# Swapping side chains in a minibinder for a bacterial M10 peptidase

The target is a peptidase M10 metallopeptidase domain-containing protein from bacteria.

Target sequence: MLFLFLFMFGFQVNHAVVDNCPYEKFYKIGKSQRQPVQKYTWTGPPDVRVCENTGASLLRVRNALKYWERLGYEFGDVYLDRLSYCMNPKDQEIAIVLPSDGAVGDKMAATRVYSSRLTGEILKAKIFVLPKTVNKERLLEHEIGHALGWSHYNSRGHIMHPNWWLGGLNSYGLRKN

Starting binder sequence: QIKEVRYPGWAELTPEYAEKVLAKLAKKLAGEEVEEDDTGYNVENLDEEEIAEELAVFEALLAAL

Co-folded model of the target and the binder:
Amino acid sequence: MLFLFLFMFGFQVNHAVVDNCPYEKFYKIGKSQRQPVQKYTWTGPPDVRVCENTGASLLRVRNALKYWERLGYEFGDVYLDRLSYCMNPKDQEIAIVLPSDGAVGDKMAATRVYSSRLTGEILKAKIFVLPKTVNKERLLEHEIGHALGWSHYNSRGHIMHPNWWLGGLNSYGLRKN
Amino acid sequence: QIKEVRYPGWAELTPEYAEKVLAKLAKKLAGEEVEEDDTGYNVENLDEEEIAEELAVFEALLAAL
Repeated sequence: MLFLFLFMFGFQVNHAVVDNCPYEKFYKIGKSQRQPVQKYTWTGPPDVRVCENTGASLLRVRNALKYWERLGYEFGDVYLDRLSYCMNPKDQEIAIVLPSDGAVGDKMAATRVYSSRLTGEILKAKIFVLPKTVNKERLLEHEIGHALGWSHYNSRGHIMHPNWWLGGLNSYGLRKN
Repeated sequence: QIKEVRYPGWAELTPEYAEKVLAKLAKKLAGEEVEEDDTGYNVENLDEEEIAEELAVFEALLAAL
């Protein structure tokens, strides 16, 4: 069932471009694409701590995690942390937090992953969000992708595209093996 | 030993963004080294055909912006 949705979504995007749209050449119809890159992986499901001071709700975060769960990823406990000093993830945890000075610069968000140099295992991660942008369409889905170890992927319409406007919900190559 | 991996921030589509991507693609095509920047756009694994396609795309985007 989920496989069919992904297949139909791809076809609908291609058909929508056919109508003499000035952007129709931005879709790579019929070409094989390079695969997305995941350099780091969790060995077990990470917990997700949602710092209340970010303005993120558990509902919004759970919906963003569902995007990845449909691709085969699992998460541990997902919980709201109401402490005023909510900053650092525990081991085996993704923390959604306010940024330290300069951590996001002039961008909407940023993600830091802490991995073992020996094994490439992700030990913990931080997603820096801002209250004014945390609810922006696809932002949490995109940053969770980084927290799962995925790099940017230049395909237009893809969730891991580096530019928010050129990205989308396409999840090509991201299914957990 | 723990490695901190920093993923670049998510960017908006602006003329400045498109100009930076075009510059990176041009450098890669010319065989020059391309430094990391704040676009998050990676050109290292593109071949000449892929570079030509991306140049055309971002030139059209810049003209539309």

All structures and effects described here are computed predictions, not measurements, and real binding may differ.

Trial 1. Glu53Arg and Glu54Gln alter the binder's second helix, where Glu53 grazes target Lys28 and Glu54 forms a salt bridge with target Arg156. The predicted effect is negative, and the starting design stays. The variant has no reliable placement on the target. Removing acids and adding a base probably suits this positively charged patch poorly, though the swaps cannot be judged separately.

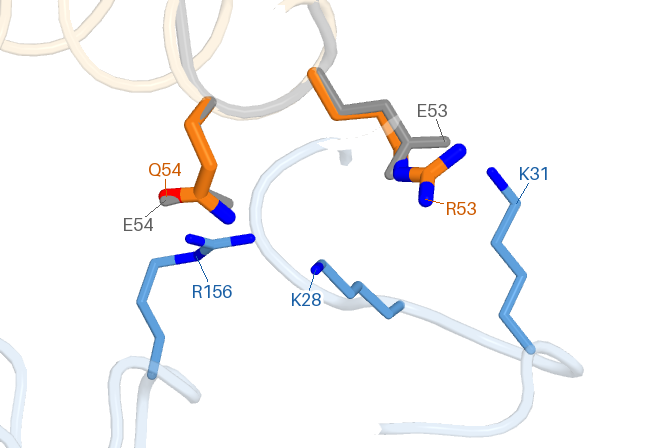
Glu53Arg and Glu54Gln, laid onto the earlier pose near target Lys28, Lys31 and Arg156, with old side chains gray, new ones orange and target residues blue. These views use one predicted model apiece and draw its polar contacts as dashes; the text follows the consensus of the predictions, so the two can differ.

Trial 2. Gln1Asp and Lys3Gln change the start of the binder. Gln1 makes a backbone hydrogen bond with target Arg117, while Lys3, in the first strand, pairs with the backbone of target Ser115, hydrogen-bonds to Tyr40 and lies against Arg117. Here the predicted effect is positive, and both swaps are kept. The backbone bonds persist, and Gln3 trades the bond to Tyr40 for an added one to Ser115. A plausible reason is that losing a base and gaining an acid both favor sitting beside Arg117.

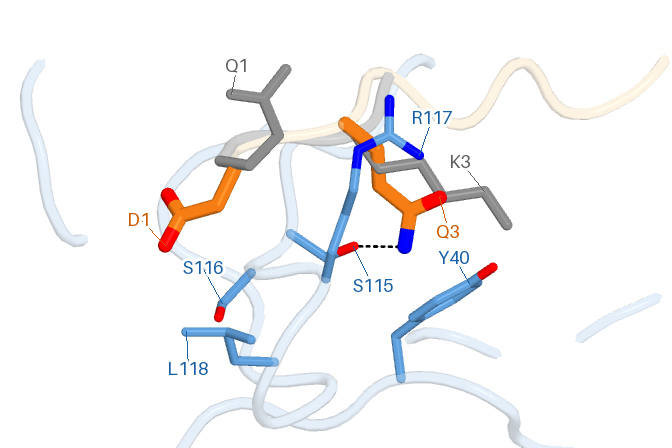
Gln1Asp and Lys3Gln near target Tyr40, Ser115 and Arg117.

Trial 3. Gly9Gln is paired with Tyr17Ser. The binder's loop residue Gly9 lightly contacts target Lys107, Ala109, Ala110, His152 and Pro162, and Tyr17, in the first helix, rests on target Asn163. The pair has a strongly negative predicted effect and is dropped. No dependable pose emerges. Glutamine may not fit where glycine passes, or serine may leave a gap where the ring was.

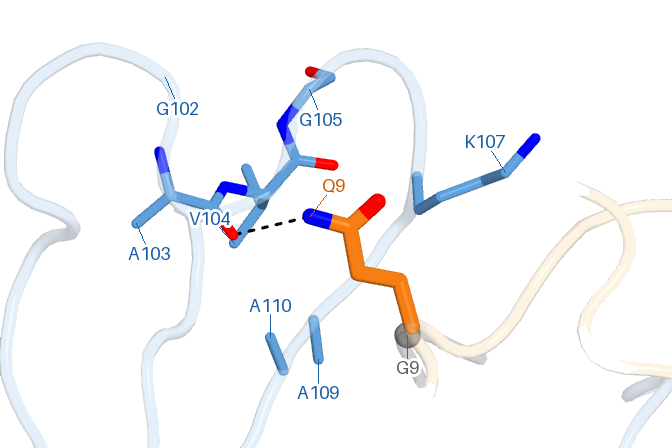
Gly9Gln near target Lys107, Ala109 and Ala110.

Trial 4. Trp10Tyr and Asn45Asp both fall in binder loops. Trp10 sits among target Met108, Arg138, Leu139, His142, Pro162, Asn163 and Trp164, hydrogen-bonding to His142 and the backbone of His161. Asn45 lies against target Arg34 and bonds to it through its backbone. The predicted effect is strongly positive, and this becomes the best design so far. Tyr10 keeps the backbone bonds to target Met108 and Ala109 and most of the packing, but loses the bonds to His142 and His161. Asp45 keeps the old contacts. The smaller ring may fit more easily, and the new acid may complement Arg34, but the contacts alone do not explain so large a gain.

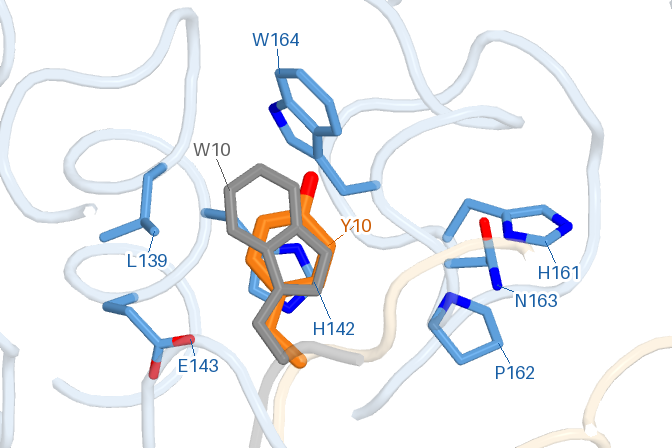
Trp10Tyr among target Leu139, His142, Pro162 and Trp164.

Trial 5. Tyr10Trp restores the larger ring to the pocket at target Leu139 and His142, and Leu13Thr replaces a binder loop residue that covers target Asn163, Trp165 and Leu166. Together they have a large negative predicted effect, and neither is kept. The binder's position becomes uncertain. Since earlier designs held a pose with Trp10, the return of tryptophan is probably not the whole cause. Short, polar threonine may serve poorly against Trp165 and Leu166.

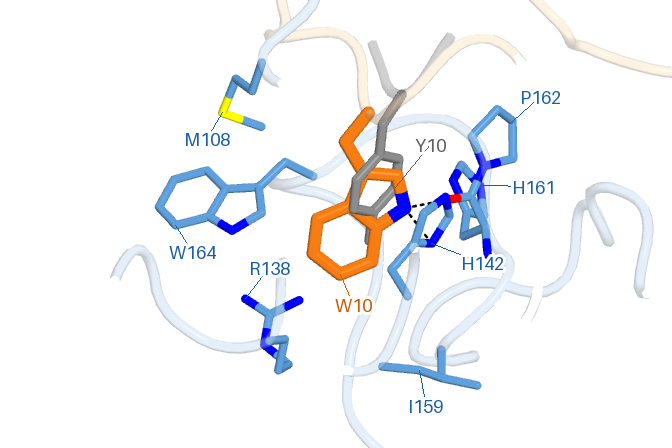
Tyr10Trp near target Met108, Arg138, His142 and Trp164.

Trial 6. Ala11Val and Asn42Thr introduce branched side chains into binder loops. Ala11 touches target Lys107 and makes backbone bonds with Pro162 and Trp164, while the backbone of Asn42 bonds to target Asn154. The predicted effect is sharply negative, so both are discarded. Val11 adds contact with Asn163 and Thr42 bonds further to Asn154, yet binder Val5, Tyr7 and Pro8 each lose some packing. Branching next to the backbone may nudge the neighboring chain out of its best fit.

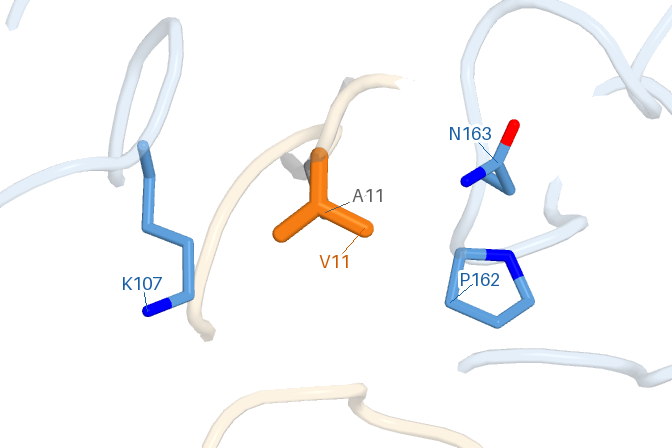
Ala11Val beside target Lys107, Pro162 and Asn163.

Trial 7. Val5Lys and Tyr7Pro alter the binder's first strand and the loop after it. Val5 packs against target Tyr40 and Val113, and Tyr7 reaches across target Thr111, Val113, His146, Gly149 and Trp150. Their backbones pair with Val113 and Thr111, respectively. The predicted effect is heavily negative, and the pair is set aside. No convincing complex is found. Proline lacks both the aromatic ring and the backbone NH used in strand pairing, and lysine brings charge to a largely nonpolar spot, so either could be responsible.

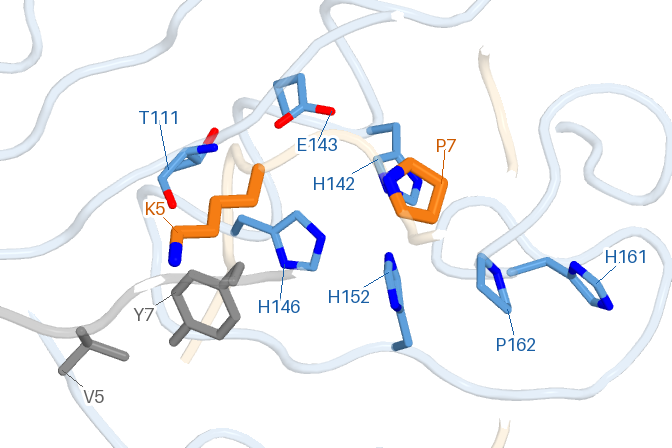
Val5Lys and Tyr7Pro, laid onto the earlier pose, with target Thr111, His142, His146 and His152.

Trial 8. Val5Ile and Tyr17Trp enlarge the binder side chains lying against target Tyr40 and Val113, and against target Asn163, respectively. This gives a positive predicted effect, and both swaps join the best design so far. Ile5 retains valine's contacts, and Trp17 extends to target Leu166. Modest growth of nonpolar surface probably improves the fit, although neither swap can take the credit alone.

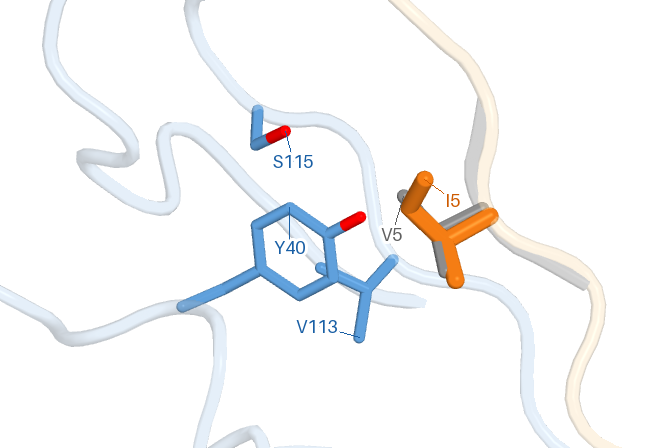
Val5Ile beside target Tyr40, Val113 and Ser115.

Trial 9. Ala11Val returns, at the loop position next to target Lys107, Pro162 and Trp164, now with Phe58Trp. Binder Phe58, in the second helix, rests on target Leu166. The predicted effect is strongly negative, and neither swap stays. Both new residues hold the old contacts, but binder Tyr10 loses its backbone bond to target Ala109, Trp17 leaves Leu166, and Tyr41 leaves Pro162. Valine at position 11 has now accompanied two large setbacks, suggesting limited room there, though Trp58 may also crowd Trp17.

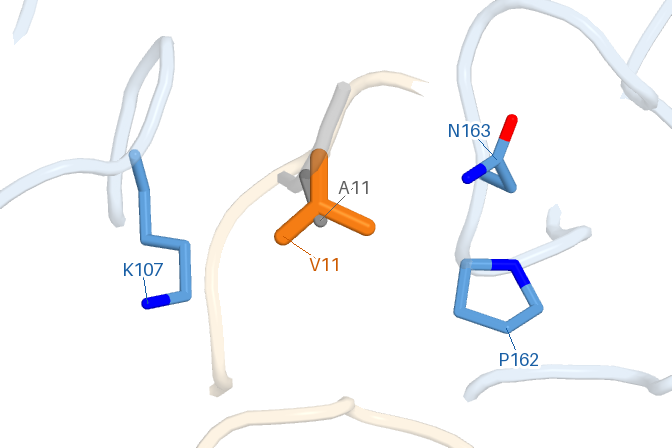
Ala11Val with target Lys107, Pro162 and Asn163.

Trial 10. Leu13Tyr and Tyr41His change two binder loops. Leu13 covers target Asn163, Trp165 and Leu166, and Tyr41 lies on target Asn154 and Pro162. The result is a large negative predicted effect, and the swaps are dropped. The binder shifts, with Tyr13 turning toward target Phe26 and Lys107 and His41 making no lasting contact. Like threonine before it, tyrosine may be a poor substitute for leucine's shape and nonpolar character, but the lost packing at position 41 could matter as well.

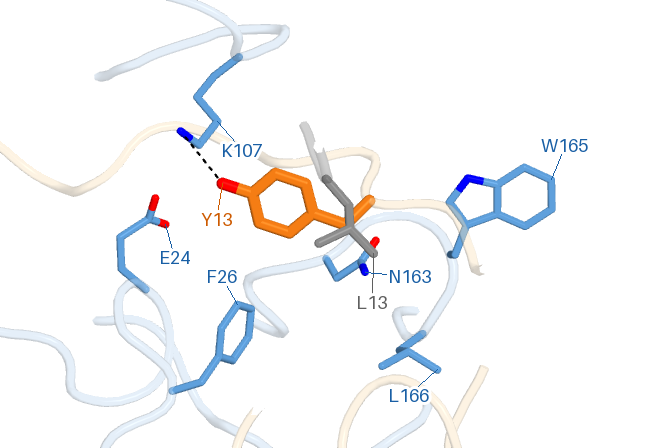
Leu13Tyr near target Phe26, Lys107, Trp165 and Leu166.

Trial 11. Tyr7Thr and Glu54Trp replace the binder ring that spans target Thr111, Val113, His146 and Gly149 through Ser151, and the acid paired with target Arg156. Their predicted effect is strongly negative, leaving the best design so far unchanged. Thr7 keeps the backbone pairing but reaches only Thr111 and His146. Trp54 settles on target Ile29, and the salt bridge is gone. Both losses are plausible causes, consistent with the earlier trials at these positions.

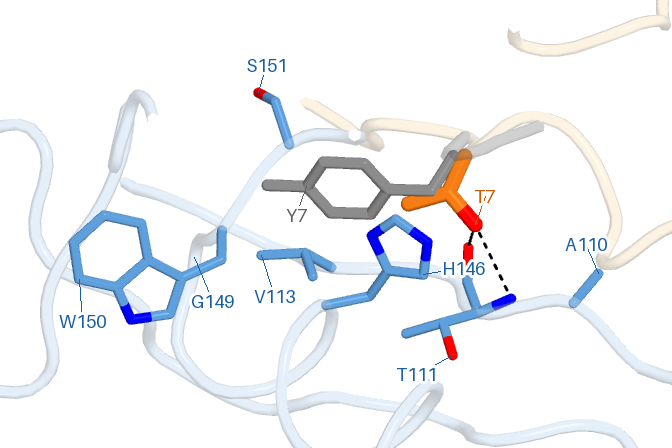
Tyr7Thr near target Thr111, Val113, His146 and Trp150.

Trial 12. Asp1Tyr and Glu4Lys remove acids from the start of the binder. In the best design so far, Asp1 forms a salt bridge with target Arg117, and Glu4 forms one with target Arg112 while hydrogen-bonding to Tyr114. The predicted effect is negative by a wide margin, and both are rejected. Tyr1 still lies against Arg117 without the charge pairing. Lys4 loses the bond to Tyr114 and puts a positive charge beside Arg112, where repulsion is a likely cost.

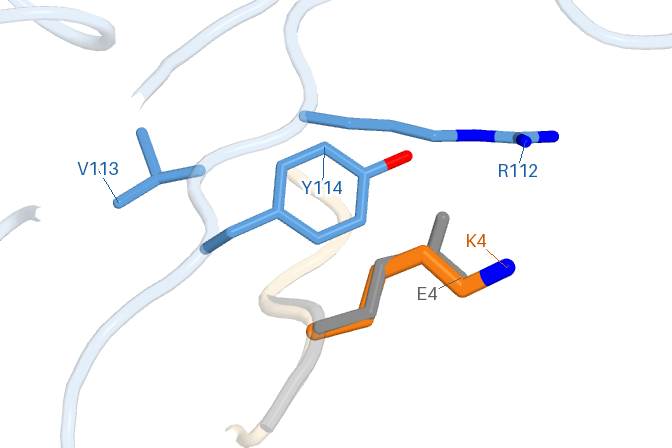
Glu4Lys beside target Arg112, Val113 and Tyr114.

Trial 13. Ile5Phe and Val57Leu enlarge nonpolar binder residues. Ile5 touches target Tyr40 and Val113, and Val57, in the second helix, touches target Phe26 and Arg156. The predicted effect is about neutral, so the best design so far stands. Phe5 keeps its backbone pairing but exchanges packing on Val113 for target Lys39, while Leu57 loses Phe26. The extra bulk appears to move contacts around without improving the fit.

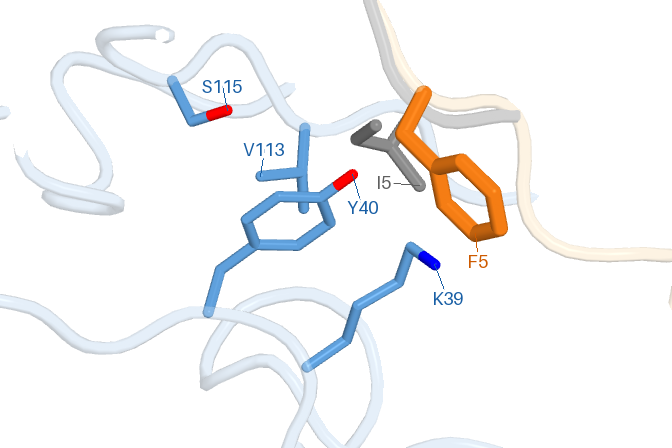
Ile5Phe near target Lys39, Tyr40 and Val113.

Trial 14. Gln3Trp is combined with Asn42Thr. Binder Gln3 hydrogen-bonds to target Ser115 and Arg117, and Asn42 bonds through its backbone to target Asn154. The pair's predicted effect is negative, and it is not carried forward. Trp3 keeps the strand pairing and lies against Arg117, but glutamine's side-chain bonds disappear. That loss may explain the decline. Thr42 keeps its backbone bond, but it also featured in trial 6 and may share the blame.

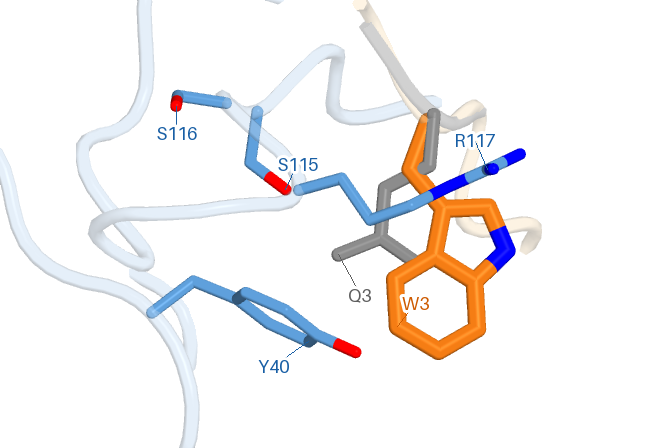
Gln3Trp near target Tyr40, Ser115 and Arg117.

Trial 15. Asp45Glu and Glu50Arg alter the binder's contacts with target Arg34, which lies against Asp45 and forms a salt bridge with Glu50 in the second helix. The predicted effect is essentially nil, and neither swap is adopted. Glu45 retains only the backbone bond, and Arg50 merely brushes target Asn154 and Ser155. This salt bridge seems dispensable, perhaps because arginine can turn away while an acid remains at position 45.

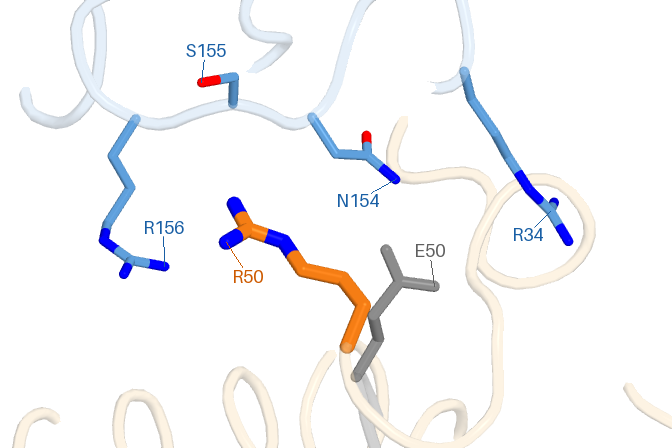
Glu50Arg near target Arg34, Asn154 and Ser155.

Trial 16. Asp1Tyr again removes the acid paired with target Arg117, this time alongside Glu12Met. The binder's loop residue Glu12 rests on target Met108 and makes a backbone bond to Asn163. Little changes in the prediction, and the best design so far is retained. Tyr1 loses the salt bridge, while Met12 adds packing on target Trp164. Unless that gain hides a large loss, position 1 is tolerant, which points to Glu4Lys as the main problem in trial 12.

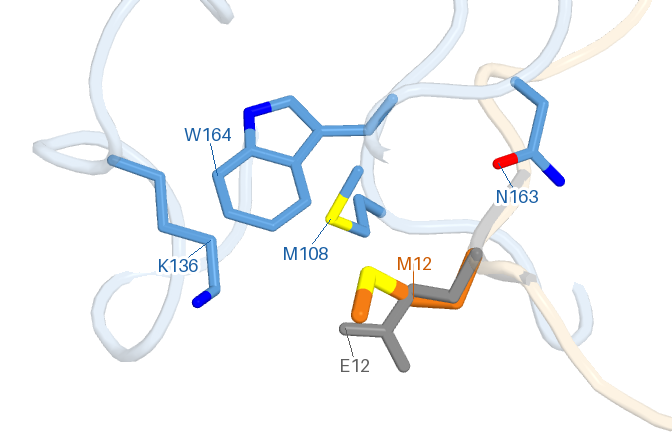
Glu12Met near target Met108, Lys136 and Trp164.

Trial 17. Gln3Lys and Thr39Met replace the binder glutamine bonded to target Ser115 and Arg117 and a loop threonine that only grazes target Pro162. A negative predicted effect follows, and both are dropped. Lys3 regains the bond to target Tyr40 but gives up glutamine's side-chain bonds, while Met39 stays at the fringe of the interface. Read with trials 2 and 14, this suggests that a neutral, polar side chain suits position 3.

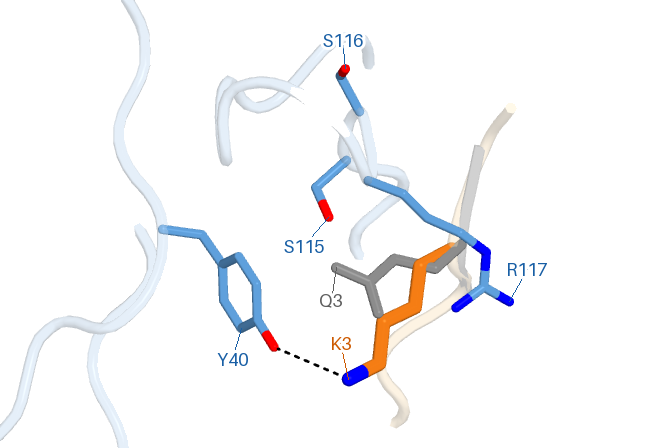
Gln3Lys near target Tyr40, Ser115 and Arg117.

The best design overall comes from trial 8 and carries Gln1Asp, Lys3Gln, Val5Ile, Trp10Tyr, Tyr17Trp and Asn45Asp. It is predicted to be far better than the start, and its interface is modelled with confidence.

Final binder sequence: DIQEIRYPGYAELTPEWAEKVLAKLAKKLAGEEVEEDDTGYNVEDLDEEEIAEELAVFEALLAAL

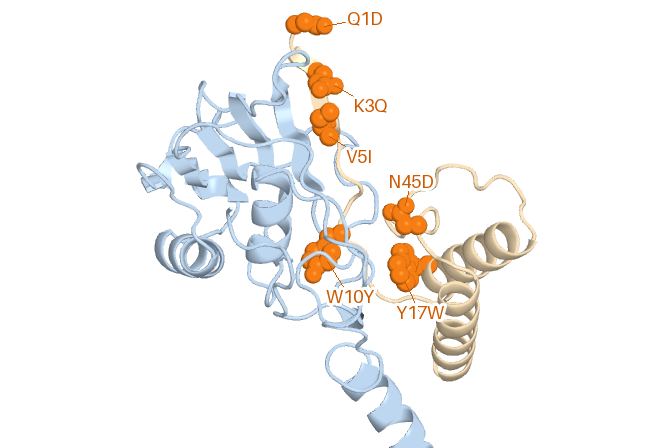
The final complex, with the target pale blue, the binder pale orange and the side chains that differ from the start as orange spheres.

The predictions favor a binder that pairs its first strand and flanking residues with the target backbone from Thr111 to Arg117. Along this stretch they favor glutamine at binder position 3 for target Ser115 and Arg117, an acid at 4 for Arg112, a nonpolar residue such as isoleucine at 5 for Tyr40 and Val113, and tyrosine at 7 across His146 and Trp150.

In the binder's following loop, the favored pattern is glycine at 9, tyrosine at 10 against target Leu139 and His142, alanine at 11, and leucine at 13 over Trp165 and Leu166. Binder Trp17 and Phe58 add cover on target Leu166, Tyr41 rests on Asn154 and Pro162, and acids at 45, 53 and 54 face Arg34, Lys28 and Arg156. Binder positions 1, 12, 50 and 57 appear more forgiving.

Because every swap came with a partner, these preferences remain inferences. The predictions argue against positive charge at binder positions 3 and 4, removing the ring at 7, adding bulk at 9 or 11, replacing Leu13 with a more polar residue, threonine at 42, and giving up the acid at 54.